Changing an antibody against a Streptococcus phage protein

The binder, an antibody Fv, covers a long loop of a Streptococcus phage protein and the strands beside it, a surface of hydrophobic side chains mixed with polar and charged ones.

The target sequence is MKNRIIDVFKVVNCLLVITVENPDFEDLRVNQFVKIGDKKYRVRSVPMIHSTPPQSVLNRDTFTIDYTDDEWLDKEAVFTTN

The starting design is VH: EVQLQESGPSLVKPSQTLSLTCSVTGDSVSRNDWSWIRKFPGNKLEYMGYIDYKGKSYYHPSLKSRISITRDTSKNQHYLQLSSVTTEDTATYYCANGGLEYWGEGTLVTVSA VL: DIVLTQSPATLSVTPGDSVSLSCRASQSVEVLLHWYQQKSHESPRLLIKYLSRLMSGIPSRFSGSGSGTDFTLSINSVETEDFGMYFCQQSYSSPVTFGGGTKLEIK

Structure prediction before any mutation:
Amino acid sequence: MKNRIIDVFKVVNCLLVITVENPDFEDLRVNQFVKIGDKKYRVRSVPMIHSTPPQSVLNRDTFTIDYTDDEWLDKEAVFTTN
Amino acid sequence: EVQLQESGPSLVKPSQTLSLTCSVTGDSVSRNDWSWIRKFPGNKLEYMGYIDYKGKSYYHPSLKSRISITRDTSKNQHYLQLSSVTTEDTATYYCANGGLEYWGEGTLVTVSA
Amino acid sequence: DIVLTQSPATLSVTPGDSVSLSCRASQSVEVLLHWYQQKSHESPRLLIKYLSRLMSGIPSRFSGSGSGTDFTLSINSVETEDFGMYFCQQSYSSPVTFGGGTKLEIK
Repeated sequence: MKNRIIDVFKVVNCLLVITVENPDFEDLRVNQFVKIGDKKYRVRSVPMIHSTPPQSVLNRDTFTIDYTDDEWLDKEAVFTTN
Repeated sequence: EVQLQESGPSLVKPSQTLSLTCSVTGDSVSRNDWSWIRKFPGNKLEYMGYIDYKGKSYYHPSLKSRISITRDTSKNQHYLQLSSVTTEDTATYYCANGGLEYWGEGTLVTVSA
Repeated sequence: DIVLTQSPATLSVTPGDSVSLSCRASQSVEVLLHWYQQKSHESPRLLIKYLSRLMSGIPSRFSGSGSGTDFTLSINSVETEDFGMYFCQQSYSSPVTFGGGTKLEIK
């Protein structure tokens, strides 16, 4: 699964910090759109450095979206131009 | 358990190139991003740059003309080169993973005539 | 460059006191603000990531709070092992920058 969400950190009423494995994007940009499940979000920020686990997790990347109570762990993130 | 260890010379003359090696155990260099940070006298930390898991490097703009961060996946090492050093480059140099979660012990490099 | 200003420069306390360390950013860094501890002769240790996420193995007496430009590291009931330097770091905008640090020392 490309862009599988493997970690979600919720800053309540502010934003989500989302980490995906197997990213299929090269240059994620602020204000790109991402679809998760049936919802669409705007990428708010892309950290300049990435959290990296010490073990077997392969390629991964991190971005933030507006806060939501939805549970997105294990879902696919699909990045679009709109 | 991931461990990082810096190695290289502790004394470098002005105008020379500073070359440091970070040896990684407990993880594969090819699977992660790897960073270099330095701490100046007076406790000022500077993030120098990183090499990503695809092998592309990103540098602090003020260092871009004289820094190189590279890796050798077969040796499980990544490297820092800083050219044309001056006494202002005297610092403790640390390697770390991309997220700055795991740090090496640090190595003091003095630039002096 | 985003400047992170930490205050106070030095904070002298007795074990058992509760303390707050300030970090202020010259512009919003949203939640991409992180905290490190560095004891004498040791490497920096990541305490808190993304404003308030406590790293595994870090005692629960540490907590992070704040918003956008004003951030606080709180230590509830300081222990003797907590003395040392504390740095904030932002990863919102290039270049990645650190604060100047706060020294937590025994009174």

Residues are numbered sequentially along each chain, not by an antibody scheme. Every structure here is computed, and every gain, loss or tie is an estimate rather than a measurement.

1. Are light-chain Q89Y and S91V together favourable or unfavourable for predicted binding? Neither; they look neutral, and the starting design remains the running best. In CDR-L3, Gln89 grazes target Ile49, while Tyr89 makes no steady contact. Val91, like serine, packs against Ile49 and forms a backbone hydrogen bond with target Met48.

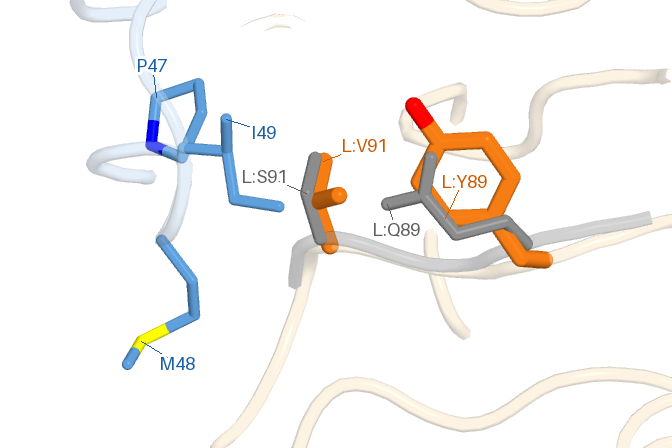
Light-chain S91V and Q89Y beside target Pro47, Met48 and Ile49, with old side chains gray, new ones orange and target residues blue. In every panel, a dashed line is a polar contact in that particular model; some don't hold up in repeat predictions, and the text doesn't count them.

2. Do heavy-chain N97S and light-chain Y92F make this a weaker predicted binder? No, a stronger one by prediction, and both carry forward. Heavy-chain residue 97 still only brushes target Thr52, and light-chain Phe92 rests on target Ser45 as tyrosine does. The gains appear in CDR-H1, where Asn32 packs against target Pro53 and Asp33 forms a salt bridge with target Arg60. The effect seems indirect, and neither change can take sole credit.

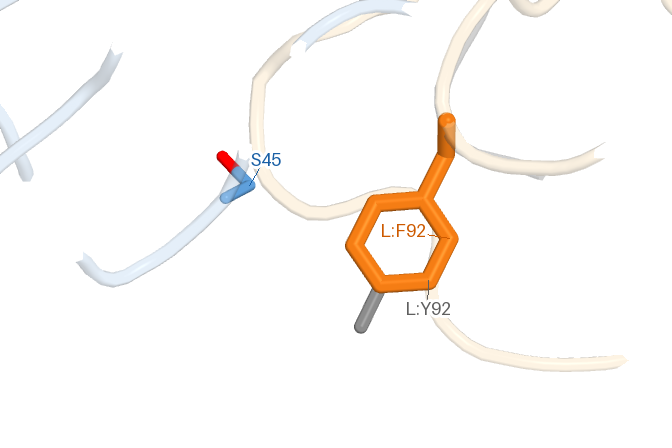
Light-chain Y92F beside target Ser45.

3. Would a variant with heavy-chain R31Y and light-chain V31F, R53V and S93V be predicted to bind more weakly than the running best, or more strongly? Far more weakly, the prediction says, so it is dropped. Heavy-chain Arg31 hydrogen-bonds to the backbone of target Pro53, Pro54, Gln55 and Val57; tyrosine instead lies against target Ser56 and Leu58. Light-chain Val53 gives up arginine's salt bridge to target Asp7, Phe31 trades target Val11 for Cys14, and Val93 stays peripheral. New packing apparently cannot repay the lost polar contacts.

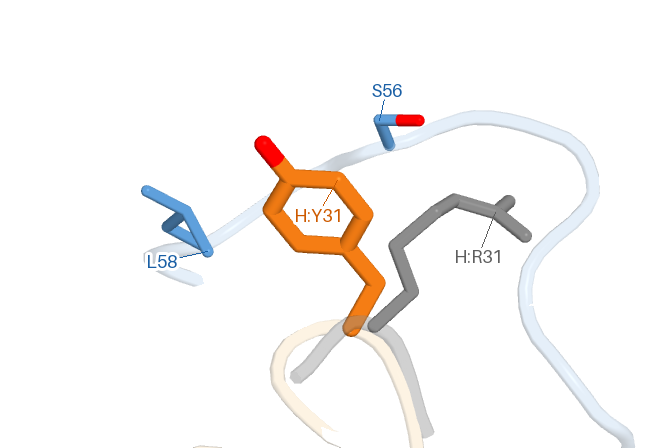
Heavy-chain R31Y beside target Ser56 and Leu58, with the old binder laid onto the new pose.

4. Is combining heavy-chain R31M with light-chain L32Y, R53F and S94A favourable or unfavourable? Very unfavourable for predicted binding, and the running best stands. The variant cannot be placed reliably on the target, so its contacts are unknown. It removes both arginines again, and alters light-chain Leu32 and Ser94, which sit against target Pro47 and Met48. Any of these could contribute.

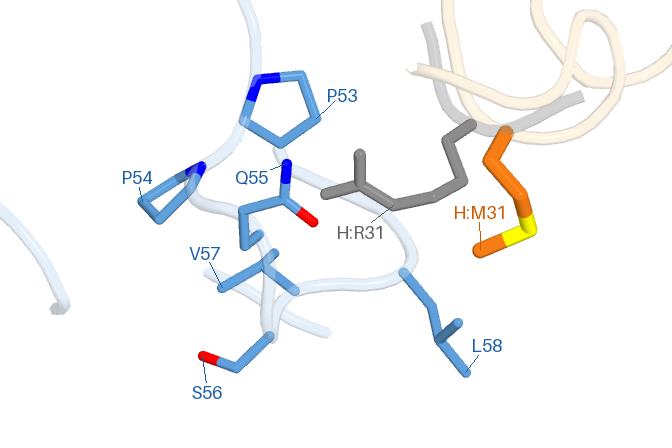
Heavy-chain R31M beside target Pro53 through Leu58, with the variant laid onto the earlier design's pose.

5. Do heavy-chain G99I and light-chain S52D, S93K and S94R weaken modelled binding? Yes, greatly, by prediction, and none is kept. Again no trustworthy complex emerges. Gly99 in CDR-H3 bonds backbone to backbone with target His50, a close approach that a branched side chain might obstruct. The other changes put charges near hydrophobic target residues, Asp52 by Phe9, and Lys93 and Arg94 by Met48.

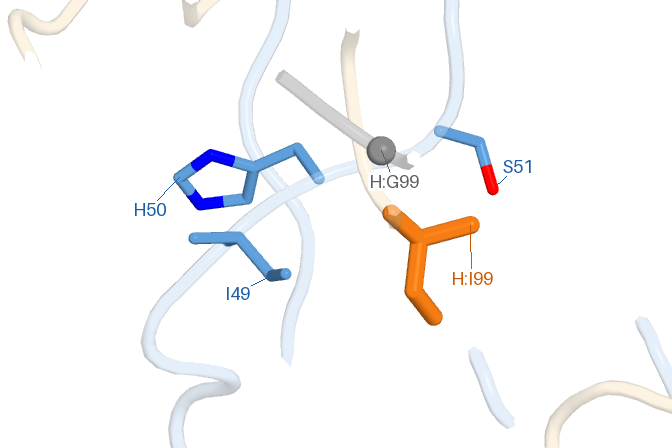
Heavy-chain G99I beside target Ile49, His50 and Ser51.

6. Would heavy-chain N32L with S97P be expected to bind more weakly than the running best, or more strongly? More weakly, most likely, so the pair is discarded. Asn32 hydrogen-bonds to target Thr52 and Arg60. Leucine keeps the packing on target Thr52 and Pro53, but its side chain cannot make those bonds. Pro97 hardly meets the target, though it could constrain CDR-H3, where Glu101 loses its packing on target Ser51.

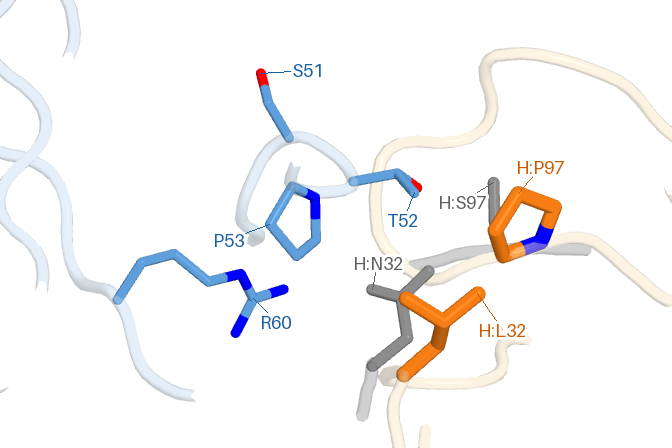
Heavy-chain N32L and S97P beside target Ser51, Thr52, Pro53 and Arg60.

7. Is light-chain S91V alone favourable or unfavourable? Favourable for predicted binding, and it joins the running best. The backbone bond to target Met48 and the packing on Ile49 persist, while light-chain Tyr50 gains contact with target Pro47. Valine plausibly suits these greasy neighbours better than a hydroxyl does. Q89Y may mask this benefit in round 1, although the background also differs.

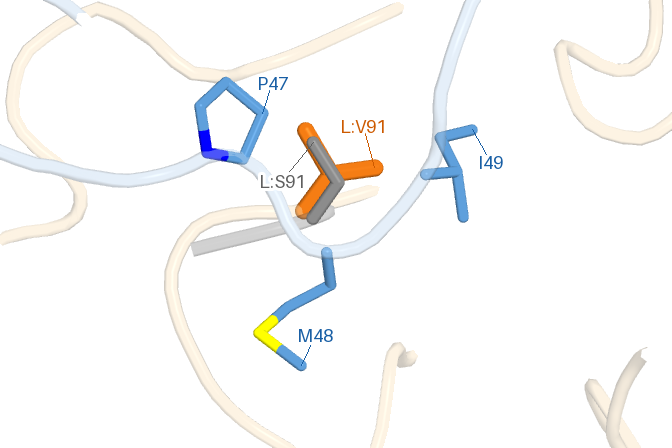
Light-chain S91V beside target Pro47, Met48 and Ile49.

8. Do light-chain E30D, L51M, M55E and S93G make a weaker predicted binder? No, the model expects a stronger one, and all four carry forward. Asp30 in CDR-L1 keeps glutamate's salt bridge to target Arg44 with a shorter side chain. Residues 51 and 93 only skim target Val11 and Met48 respectively, residue 55 has no lasting contact, and light-chain Phe92 loses its packing on target Ser45. These contacts do not explain the gain.

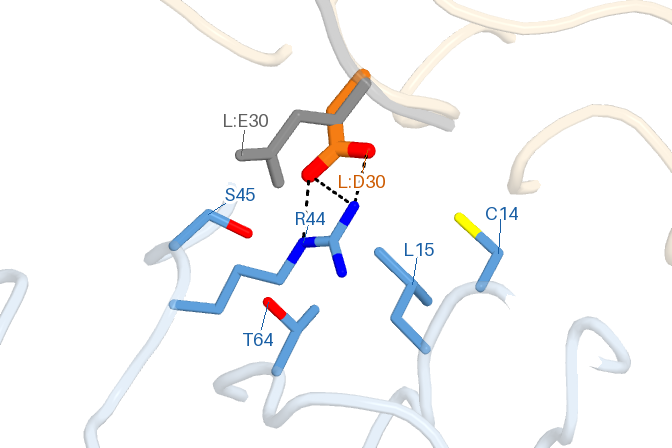
Light-chain E30D beside target Cys14, Leu15, Arg44, Ser45 and Thr64.

9. Would heavy-chain Y53K with light-chain F92M be predicted to bind more weakly or more strongly? Much more weakly, most likely, and the running best holds. Tyr53 in CDR-H2 lies against target Asn59, whereas lysine only grazes target Leu58 and Arg60, whose like charge may repel it. Heavy-chain Asn32 and Asp33 lose hydrogen bonds to target Arg60 and His50 respectively. Light-chain Met92 gains packing on target Ser45, evidently too little to compensate.

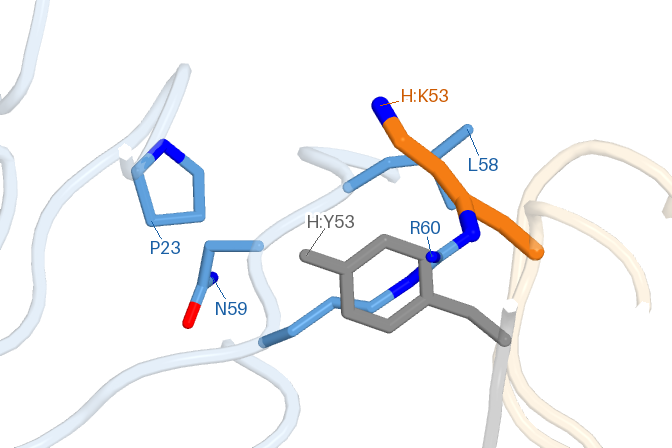
Heavy-chain Y53K beside target Pro23, Leu58, Asn59 and Arg60.

10. Are the light-chain reversions V91S and F92Y favourable or unfavourable? Unfavourable for predicted binding, so neither is adopted. Ser91 keeps valine's contacts and Tyr92 settles against target Ser45. However, light-chain Tyr50 leaves target Pro47, mirroring round 7, and heavy-chain Asp33 loses its bond to target His50. This fits a preference for valine at 91, though the tyrosine may share the cost.

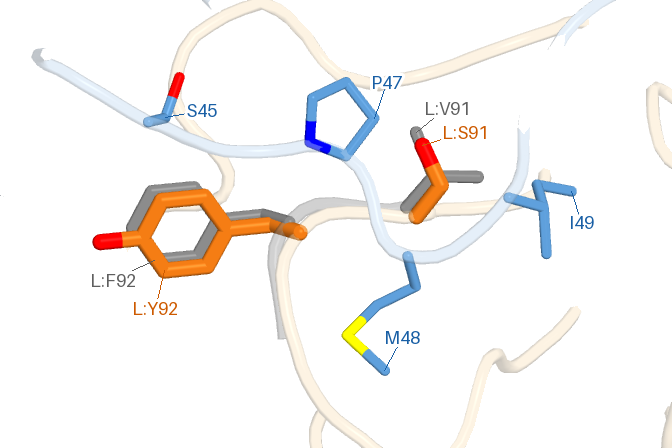
Light-chain V91S and F92Y beside target Ser45, Pro47, Met48 and Ile49.

11. Is heavy-chain R31Q expected to make a weaker binder? Yes, weaker by prediction, and arginine stays. In the running best it hydrogen-bonds to the backbone of target Pro54, Gln55 and Val57, while glutamine merely brushes target Leu58 and Asn59. This single change suggests that polarity is not enough: arginine's reach and several donors seem to matter, consistent with rounds 3 and 4.

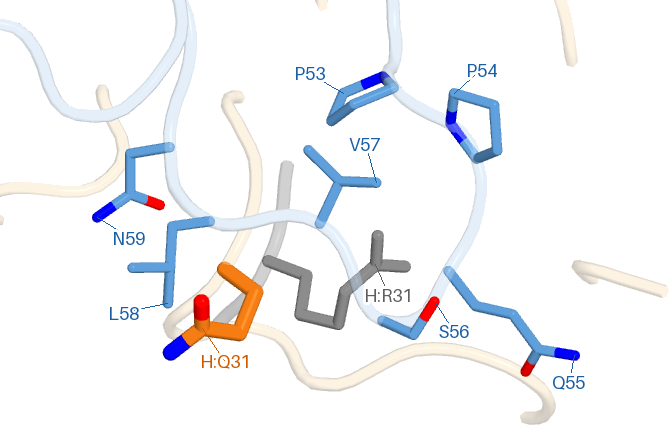
Heavy-chain R31Q beside target Pro53 through Asn59.

12. Would heavy-chain E101D with light-chain F92L be expected to bind more weakly or more strongly? Probably neither; predicted binding is roughly equal, and the running best is unchanged. Asp101 retains glutamate's hydrogen bonds to target Thr52 but loses its packing on Ser51 and Thr52. Light-chain Leu92, like phenylalanine, is scarcely in contact. Keeping the carboxylate may matter more at 101 than keeping its length.

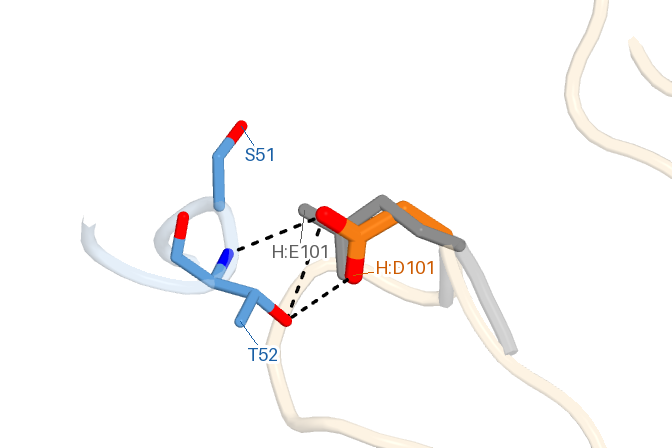
Heavy-chain E101D beside target Ser51 and Thr52.

13. Is heavy-chain S97N with light-chain D30E, M51I and V91S favourable or unfavourable? Strongly unfavourable for predicted binding, and the set is dropped. Heavy-chain Asn97 adds a hydrogen bond to target Thr52. Light-chain Glu30 keeps the bridge to target Arg44 and adds contacts with Leu15 and Ser45, while Ile51 stays marginal and Ser91 keeps valine's contacts. Yet heavy-chain Asn32, Asp33 and Glu101 each lose a contact with the target loop, so local gains may come at the expense of overall fit.

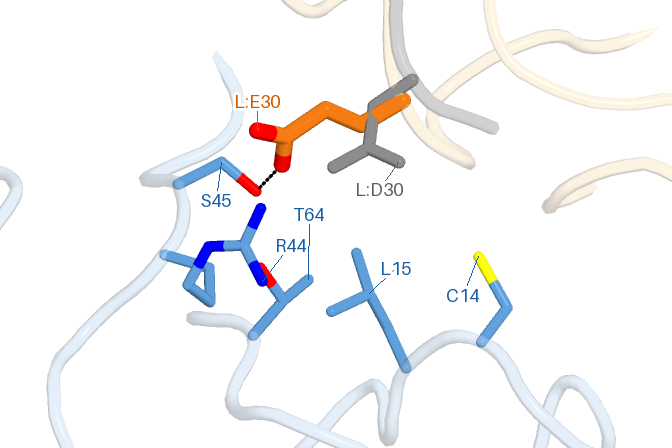
Light-chain D30E beside target Cys14, Leu15, Arg44, Ser45 and Thr64.

14. Do light-chain D30E and V91S by themselves weaken computed binding? Yes, the predicted loss is large, and the running best stays. Glu30 again adds contacts with target Leu15 and Ser45, but Ser91 no longer packs on target Ile49, and light-chain Val31 and Tyr50 lose target Cys14 and Pro47 respectively. The larger drop than in round 10 hints that aspartate fits better at 30, though that change is never isolated.

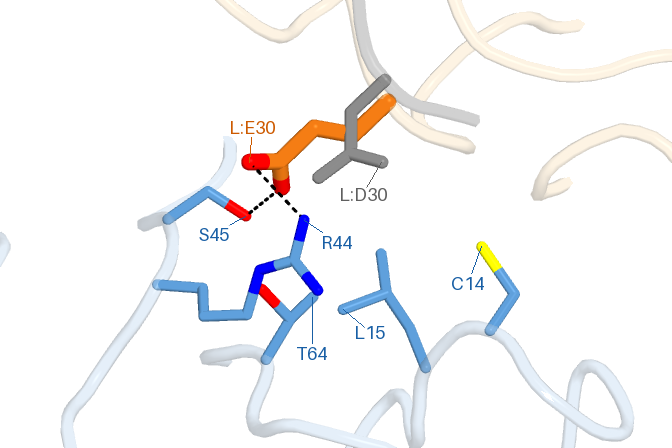
Light-chain D30E, here paired with V91S, beside target Cys14, Leu15, Arg44, Ser45 and Thr64.

15. Would heavy-chain G98H be predicted to bind more weakly than the running best, or more strongly? More weakly, most likely, so glycine stays. Histidine packs against target Ile49 and His50, which glycine hardly reaches. But heavy-chain Asp33 loses its salt bridge to target Arg60, and heavy-chain Asn32 and Tyr102 lose contacts with target Thr52. The added bulk seems to displace more useful interactions.

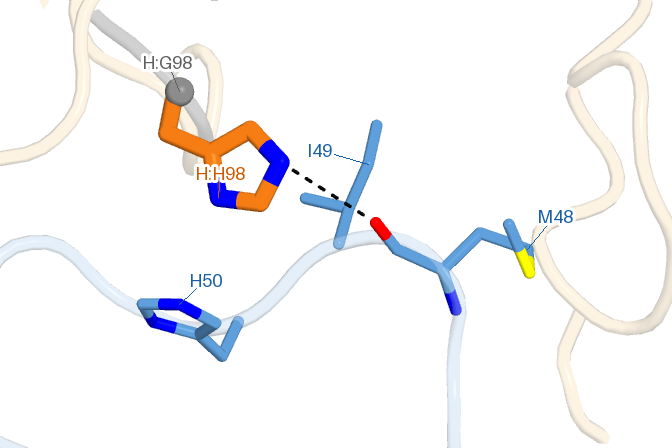
Heavy-chain G98H beside target Met48, Ile49 and His50.

The overall best comes from round 8 and is predicted to bind far better than the start. It carries heavy-chain N97S and light-chain E30D, L51M, M55E, S91V, Y92F and S93G.

Its sequence is VH: EVQLQESGPSLVKPSQTLSLTCSVTGDSVSRNDWSWIRKFPGNKLEYMGYIDYKGKSYYHPSLKSRISITRDTSKNQHYLQLSSVTTEDTATYYCASGGLEYWGEGTLVTVSA VL: DIVLTQSPATLSVTPGDSVSLSCRASQSVDVLLHWYQQKSHESPRLLIKYMSRLESGIPSRFSGSGSGTDFTLSINSVETEDFGMYFCQQVFGSPVTFGGGTKLEIK

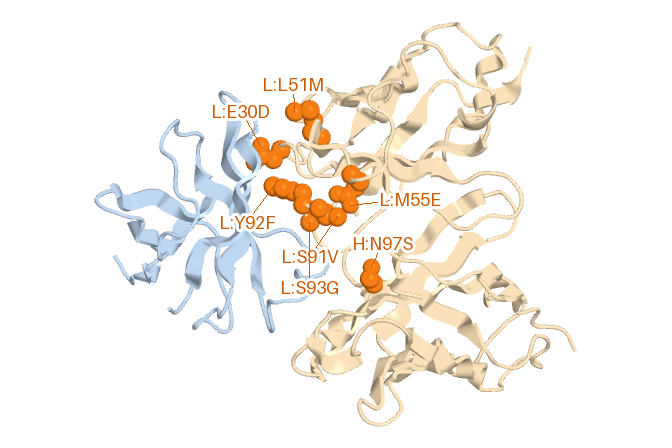
The whole final complex, target pale blue and binder pale orange, with side chains that differ from the start as orange spheres.

The predictions favour a polar grip on the target loop. Heavy-chain Arg31 bonds to its backbone, heavy-chain Asn32 and Asp33 engage target Thr52, His50 and Arg60, and an acid at heavy-chain 101 holds Thr52. Heavy-chain Tyr53 covers target Asn59. Around target Pro47, Met48 and Ile49, they favour hydrophobic packing, notably from light-chain Val91, supported by light-chain Leu32 and Tyr50 and heavy-chain Leu100. Light-chain Asp30 and Arg53 supply opposite charges to target Arg44 and Asp7, though neither is tested alone.

The predictions discourage replacing heavy-chain Arg31, adding bulk at heavy-chain Gly98 or, less certainly, Gly99, and returning light-chain 91 to serine. They also warn against gaining a local contact at the cost of the hydrogen bonds and salt bridges around it.